Designing a minibinder against a FadR/GntR family regulator

The target is a FadR/GntR family transcriptional regulator from Sutterella wadsworthensis, and the starting design is a 65-residue minibinder that lays two helices across its largely helical surface.

Target sequence: VLVQTAYLSNILKVVGPLVTTITPQILLNLFDFRLAIEPYGAAQAAKLATEEEIKTLQEILEVQKTAVENNQMSEEMSFEFHLRLMQASHNEVIATVSLFLSELQRQSRHLTLWNKERREDAYCEHKKVFEAIKNHDSELAFQIMKNHLLEAKEQLPRE

Starting design: SPLEELAERIRSRIANYKEVAEQVKEKAEKAPEDERERLEEAYERALSWIAQRKEELRVVEELLQ

Predicted starting complex, target first:
């Protein structure tokens, strides 16, 4: 992600005050928004992703796979995968909003720490979305991303 | 303060990425030739994430002053 210094500063000024106040309900509402947007973004990425963007997604998946294999935290690779996938939709509004939301999700990481099984499942789900995008299968990319986000939402902590 | 907490979380991300990057590098060093280039590219990707987080930390630390 290419971010100008002034742009990064503005994002961090907004996100910083939110770091200590994110609640389970805000996180649930965030996932509802992601469900409205990200399956569409994945479908668009299947149509529009460049070879360079596909290569970037593959590199992220390789890092994630390695983290999972070593029983290391991989949630940050998941945030990066989703951000880069939304950028590959080539919808500037989706990409800009996703950059901001990526930071909010990183701040809620303590609420979404995964066990080993969930980390493995998330990698497999990301790989399936990636393969649909490589194959230019917009409908499959949409459905896999939707199901992935529904599964991820089910893993969110309850009070 | 929220900015101090954000800085600490960015430092934690850097530590996590450094650990994963080392594991990717070790995997690349042990990999068969036909996998090595892909793993080296993944290593460079992880390094780029570290660099990005370091720049974010610099920005947050400037905002704290």

Along the binder's first helix, Arg9 hydrogen-bonds to the backbone of target Gln107, Arg13 pairs with target Glu76, and Lys27 reaches target Glu62 and Glu69. On the second, Glu41 and Arg45 form salt bridges with target Lys55 and Glu59 respectively, while Trp49 rests among target Ile60, Val63, Met77 and Glu80.

Structures and outcomes alike are computed here, with no assay behind them. Each design is made from the running best, initially the starting design, and compared with it.

1. One would expect the R9G, R13L, A42N variant to bind far more weakly than the running best. The swaps remove the arginines that bond to target Gln107 and Glu76, and enlarge the small side chain facing target Glu62. No reliable placement of the binder emerges, and the blame cannot be divided among the swaps.

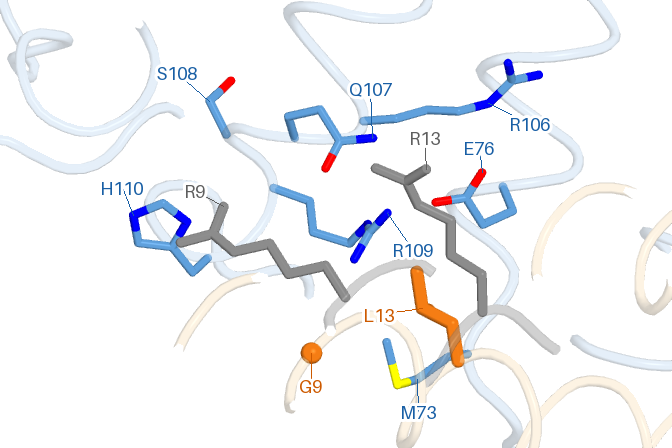
R13L and R9G near target Glu76, Arg106 and Gln107, with old side chains gray, new ones orange and target residues blue. The close-ups each come from a single predicted structure, whose polar contacts are dashed; the discussion ignores those that don't recur across predictions.

2. With E5A in place, predicted binding is weaker than for the running best. Binder Glu5, early in the first helix, leans on target Val19, whereas alanine keeps no consistent contact. The glutamate's carbon stem probably supplies useful packing.

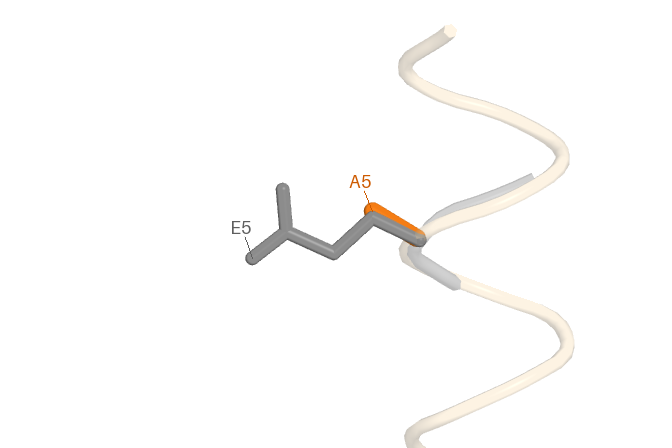
E5A, with no target residue near enough to be drawn.

3. Our model suggests that N16I, R45K and Q52L together hinder recognition of the target. Binder Lys45 still lies against target Glu59 but loses the arginine's salt bridge to it and its hydrogen bond to target Thr56. Binder positions 16 and 52 remain peripheral. Those lost bonds are a plausible cause, though R45K is not tested alone.

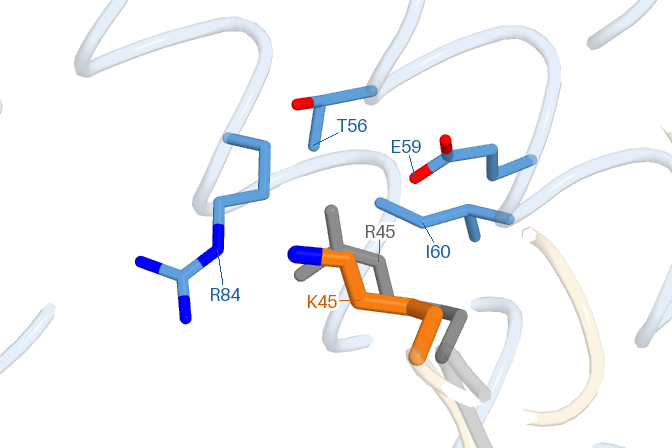
R45K beside target Thr56, Glu59, Ile60 and Arg84.

4. Predicted affinity after E41K, A42L and R45H is sharply reduced. These second-helix swaps remove the salt bridges to target Lys55 and Glu59 and add bulk where alanine meets target Glu62. The modelled complex is too uncertain to show what the new side chains do.

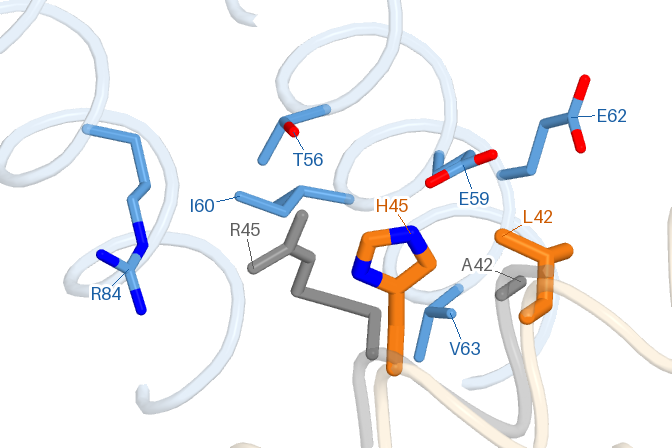
R45H and A42L near target Thr56, Glu59, Glu62 and Val63.

5. The computed outcome of N16H for engagement of the target is an improvement. Binder Asn16 only grazes Met73 in a target loop. Histidine rests against that residue and hydrogen-bonds to its backbone, suggesting that a polar ring suits this spot by offering both surface and a bonding partner. This design becomes the running best.

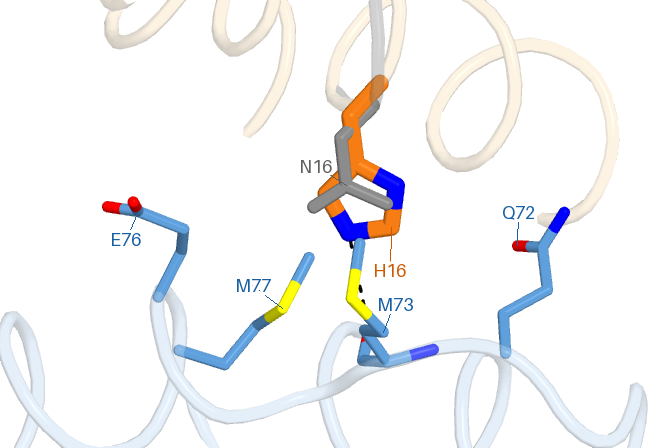
N16H beside target Gln72, Met73, Glu76 and Met77.

6. One would expect the A46I variant to bind far more weakly than the running best. Binder Ala46, on the second helix, just reaches target Val63, and with isoleucine the binder finds no dependable position. The gap is probably too narrow for a branched side chain.

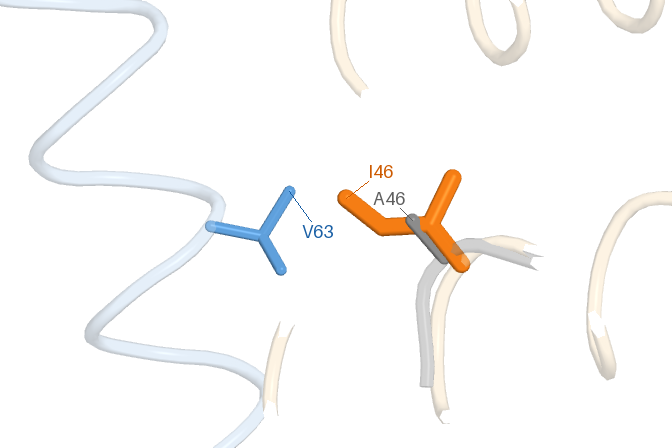
A46I beside target Val63.

7. With E19D, K27A and R53T in place, modelled binding is much weaker. In the running best, binder Glu19 hydrogen-bonds to target Gln72, binder Lys27 pairs with target Glu62 and Glu69, and binder Arg53 with target Glu80. Shortening all three presumably breaks these links, although the new arrangement is too uncertain to read.

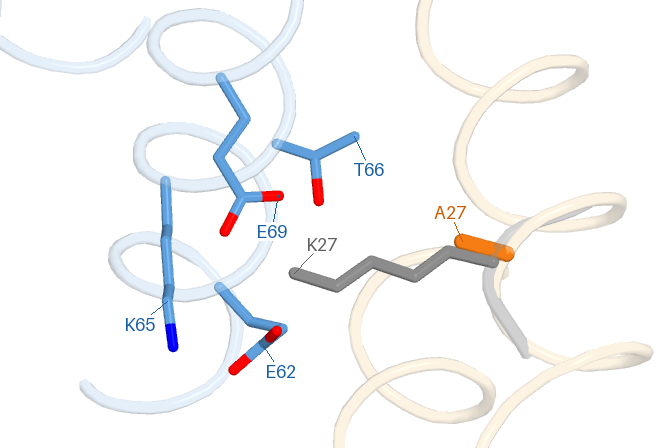
K27A near target Glu62, Lys65, Thr66 and Glu69.

8. Our model suggests that E19I, E41N and R45L together enhance recognition of the target. Binder Ile19 gives up the hydrogen bond to target Gln72. Binder Asn41 loses the salt bridge to target Lys55 but no longer holds a negative charge beside target Glu59. Binder Leu45 trades the arginine's polar bonds for packing against target Glu59 and Ile60, and removes a positive charge near target Arg84. Less repulsion and more nonpolar contact may outweigh the lost bonds. All three swaps pass into the new running best, with the credit shared.

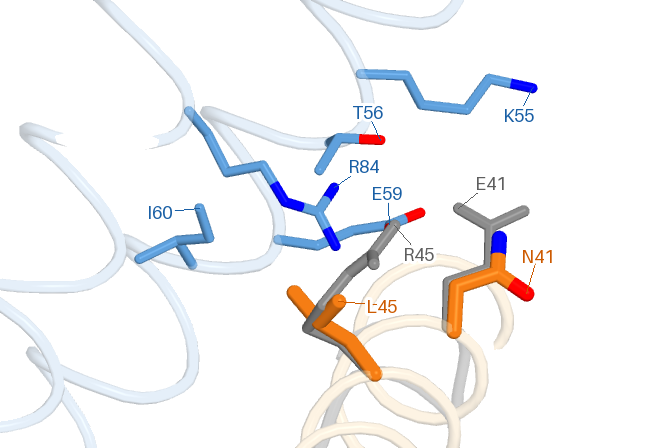
R45L and E41N near target Lys55, Glu59, Ile60 and Arg84.

9. Expected affinity after R9A, R13E and A42V is greatly reduced. Binder Ala9 loses the bond to target Gln107, and binder Glu13 pairs with target Arg109 in place of Glu76. Binder Val42 adds contact with target Val63, and the whole binder shifts. The new contacts apparently cannot replace the old ones.

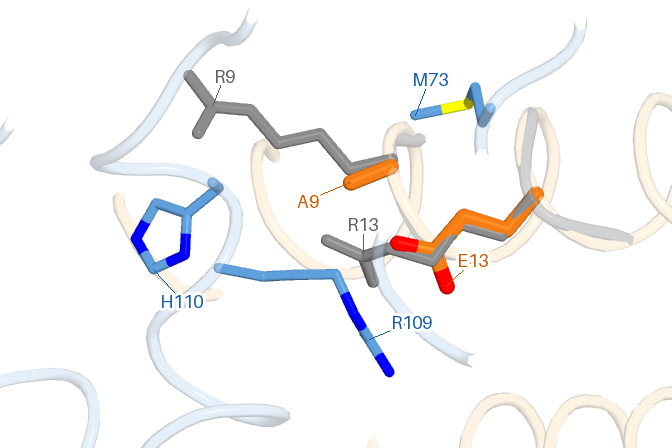
R13E and R9A near target Met73, Arg109 and His110.

10. The predicted outcome of E55Q is essentially no change in engagement. Binder Glu55, on the second helix, only brushes target Thr5 and Leu8, and glutamine makes no lasting contact, so little seems to be at stake. The running best stays.

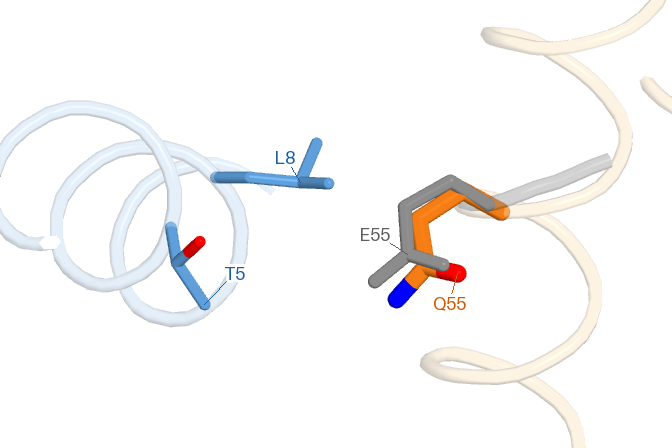
E55Q near target Thr5 and Leu8.

11. One would expect the L6A, R13N, V24S variant to bind more weakly than the running best. Binder Asn13 hydrogen-bonds to target Glu76 and Arg109 but cannot form the arginine's salt bridge. Binder Ala6 loses packing against target Val19 and Gln107, and binder Ser24 scarcely reaches target Val63 and Thr66. Any of these losses could contribute.

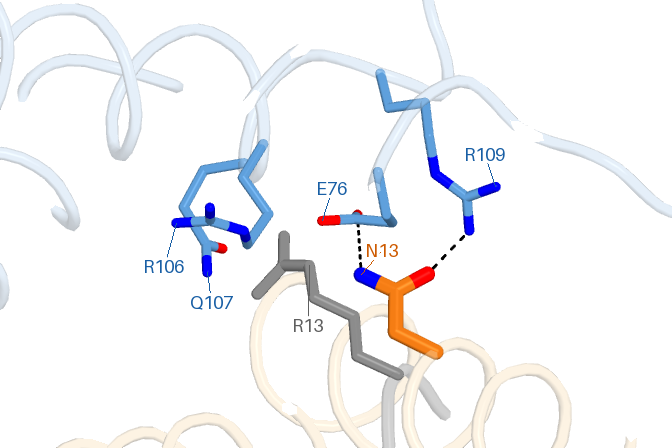
R13N among target Glu76, Arg106, Gln107 and Arg109.

12. With R9E, N41F and Q52I in place, computed binding is far weaker. Binder Glu9 gains a salt bridge with target Arg109 but abandons target Val19 and the Gln107 backbone. Binder Phe41 lies against target Lys55 and Glu59, while binder Ile52 skims target Leu8. Every design lacking binder Arg9 fares badly, which hints at its value, though each carries other swaps.

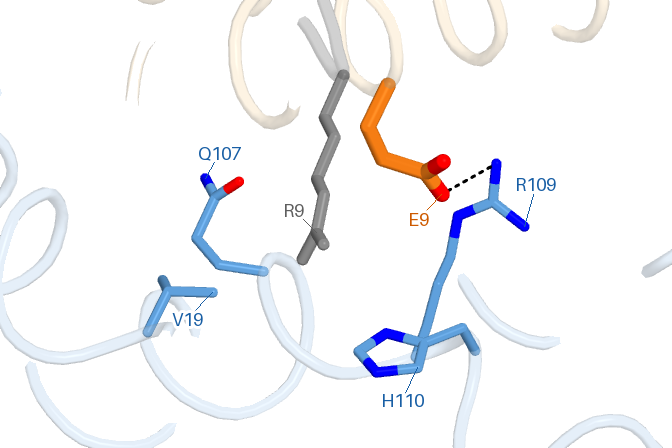
R9E near target Val19, Gln107, Arg109 and His110.

13. Our model suggests that A42K severely hinders recognition of the target. Binder Ala42 sits against target Glu59 and Glu62, which might seem to invite a positive charge. Yet lysine holds on to neither, and the binder shifts, losing distant contacts with target Pro17 and Gln107. Space probably matters more than charge here.

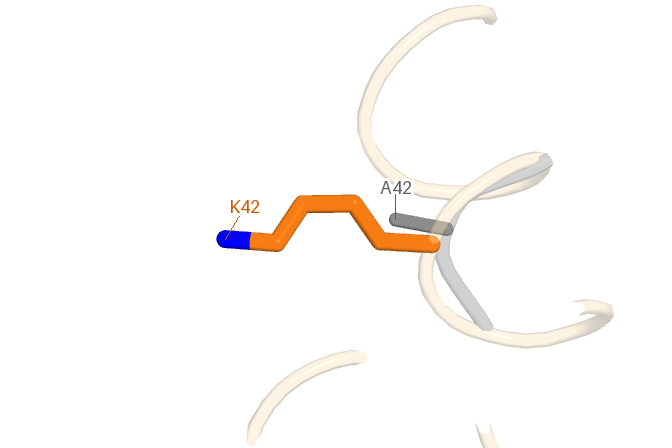
A42K, with no target residue near enough to be drawn.

14. Predicted affinity after E55L is about the same. Leucine turns a glancing contact with target Leu8 into real packing, while contacts around target Arg106 and Gln107 rearrange. The added packing brings no net benefit, and the swap is not kept.

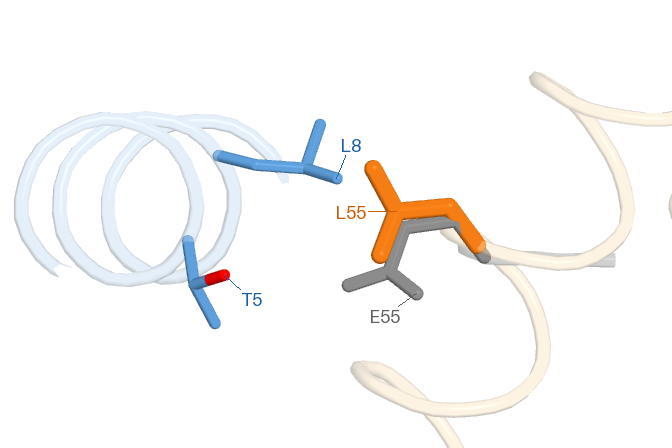
E55L near target Thr5 and Leu8.

15. The modelled outcome of K27L is a large loss of engagement. Leucine cannot replace the lysine's salt bridges to target Glu62 and Glu69, and no trustworthy complex results. Because this swap comes alone, it suggests that the positive charge matters, despite target Lys65 nearby.

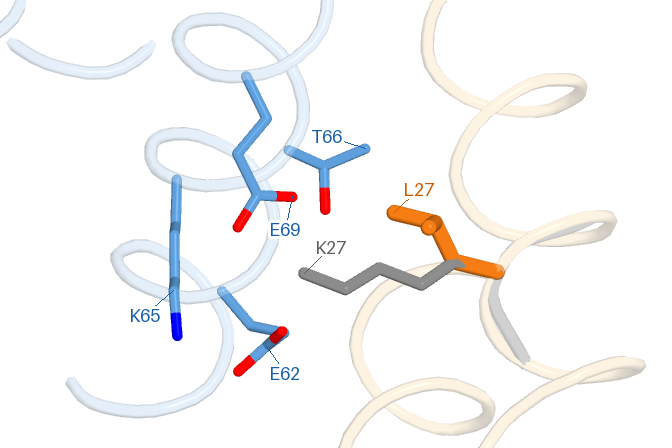
K27L near target Glu62, Lys65, Thr66 and Glu69.

16. One would expect the E55D variant to bind about as tightly as the running best. The shorter acid loses only faint contacts with target Thr5 and Leu8, consistent with a tolerant position at the rim. The binder keeps Glu55.

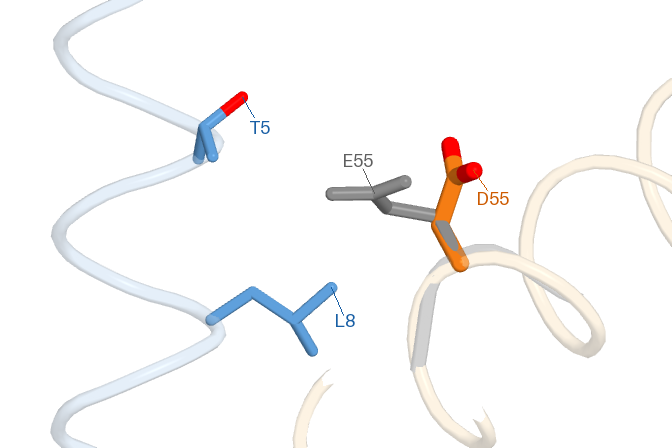
E55D near target Thr5 and Leu8.

17. With L45F in place, predicted binding is stronger than for the running best. Phenylalanine keeps the leucine's contacts with target Glu59 and Ile60 and extends to target Thr56 and Glu80. The broad ring probably fills this space between target helices more completely. The swap is carried forward.

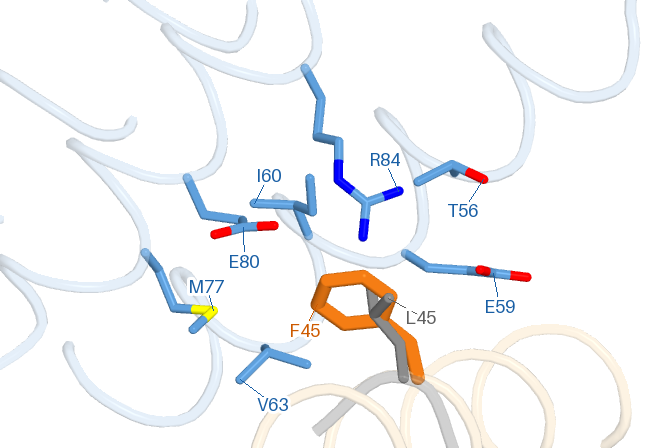
L45F among target Thr56, Glu59, Ile60 and Glu80.

18. Our model suggests that K27L, W49Y and E56L together strongly hinder recognition. Binder Leu27 loses the salt bridge to target Glu69, binder Tyr49 lacks the tryptophan's contact with target Met77, and binder Leu56 gains packing against target Leu99 and Glu103. The binder shifts, and its Arg13 leaves target Glu76. K27L is damaging alone in design 15 and may suffice here, so the other swaps cannot be judged.

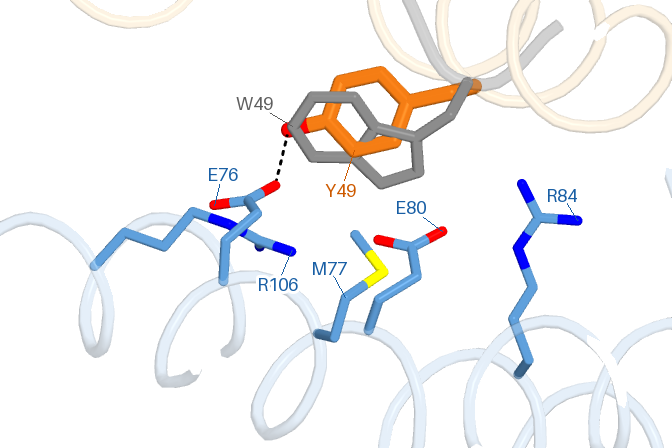
W49Y near target Glu76, Met77 and Glu80.

The overall best is design 17, which carries N16H, E19I, E41N and R45F relative to the start and is predicted to bind far better than it.

Final design: SPLEELAERIRSRIAHYKIVAEQVKEKAEKAPEDERERLENAYEFALSWIAQRKEELRVVEELLQ

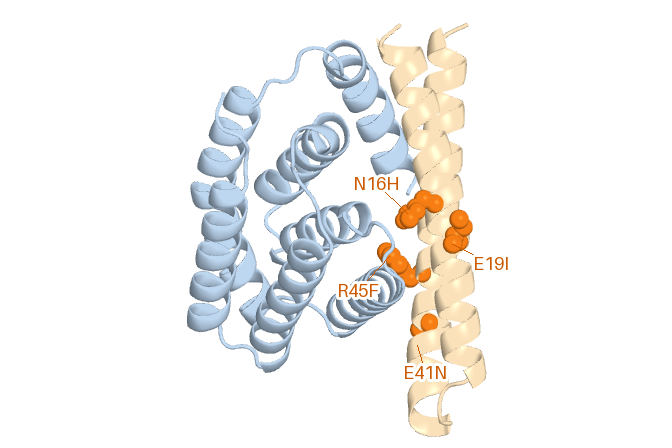
The final complex, with the target pale blue, the binder pale orange and side chains that differ from the start as orange spheres.

For this target, the predictions favor a large nonpolar ring at binder position 45, against target Ile60 and its neighbors, and histidine at binder position 16, bonded to the backbone of target Met73. They favor keeping binder Lys27 opposite target Glu62 and Glu69. Less directly, since the evidence comes from combined swaps, they support binder Arg9 by target Gln107 and binder Arg13 by target Glu76. Binder Tyr17 and Trp49 cover target Met77 at the center of the interface, though neither is tested alone; the same caution applies to the retained binder Ile19 and Asn41.

The predictions disfavor enlarging binder Ala42 or Ala46, trimming binder Glu5 to alanine, or stripping the binder's charges at positions 9, 13 and 27. Binder position 55 accepts acidic, polar and nonpolar side chains with little predicted effect.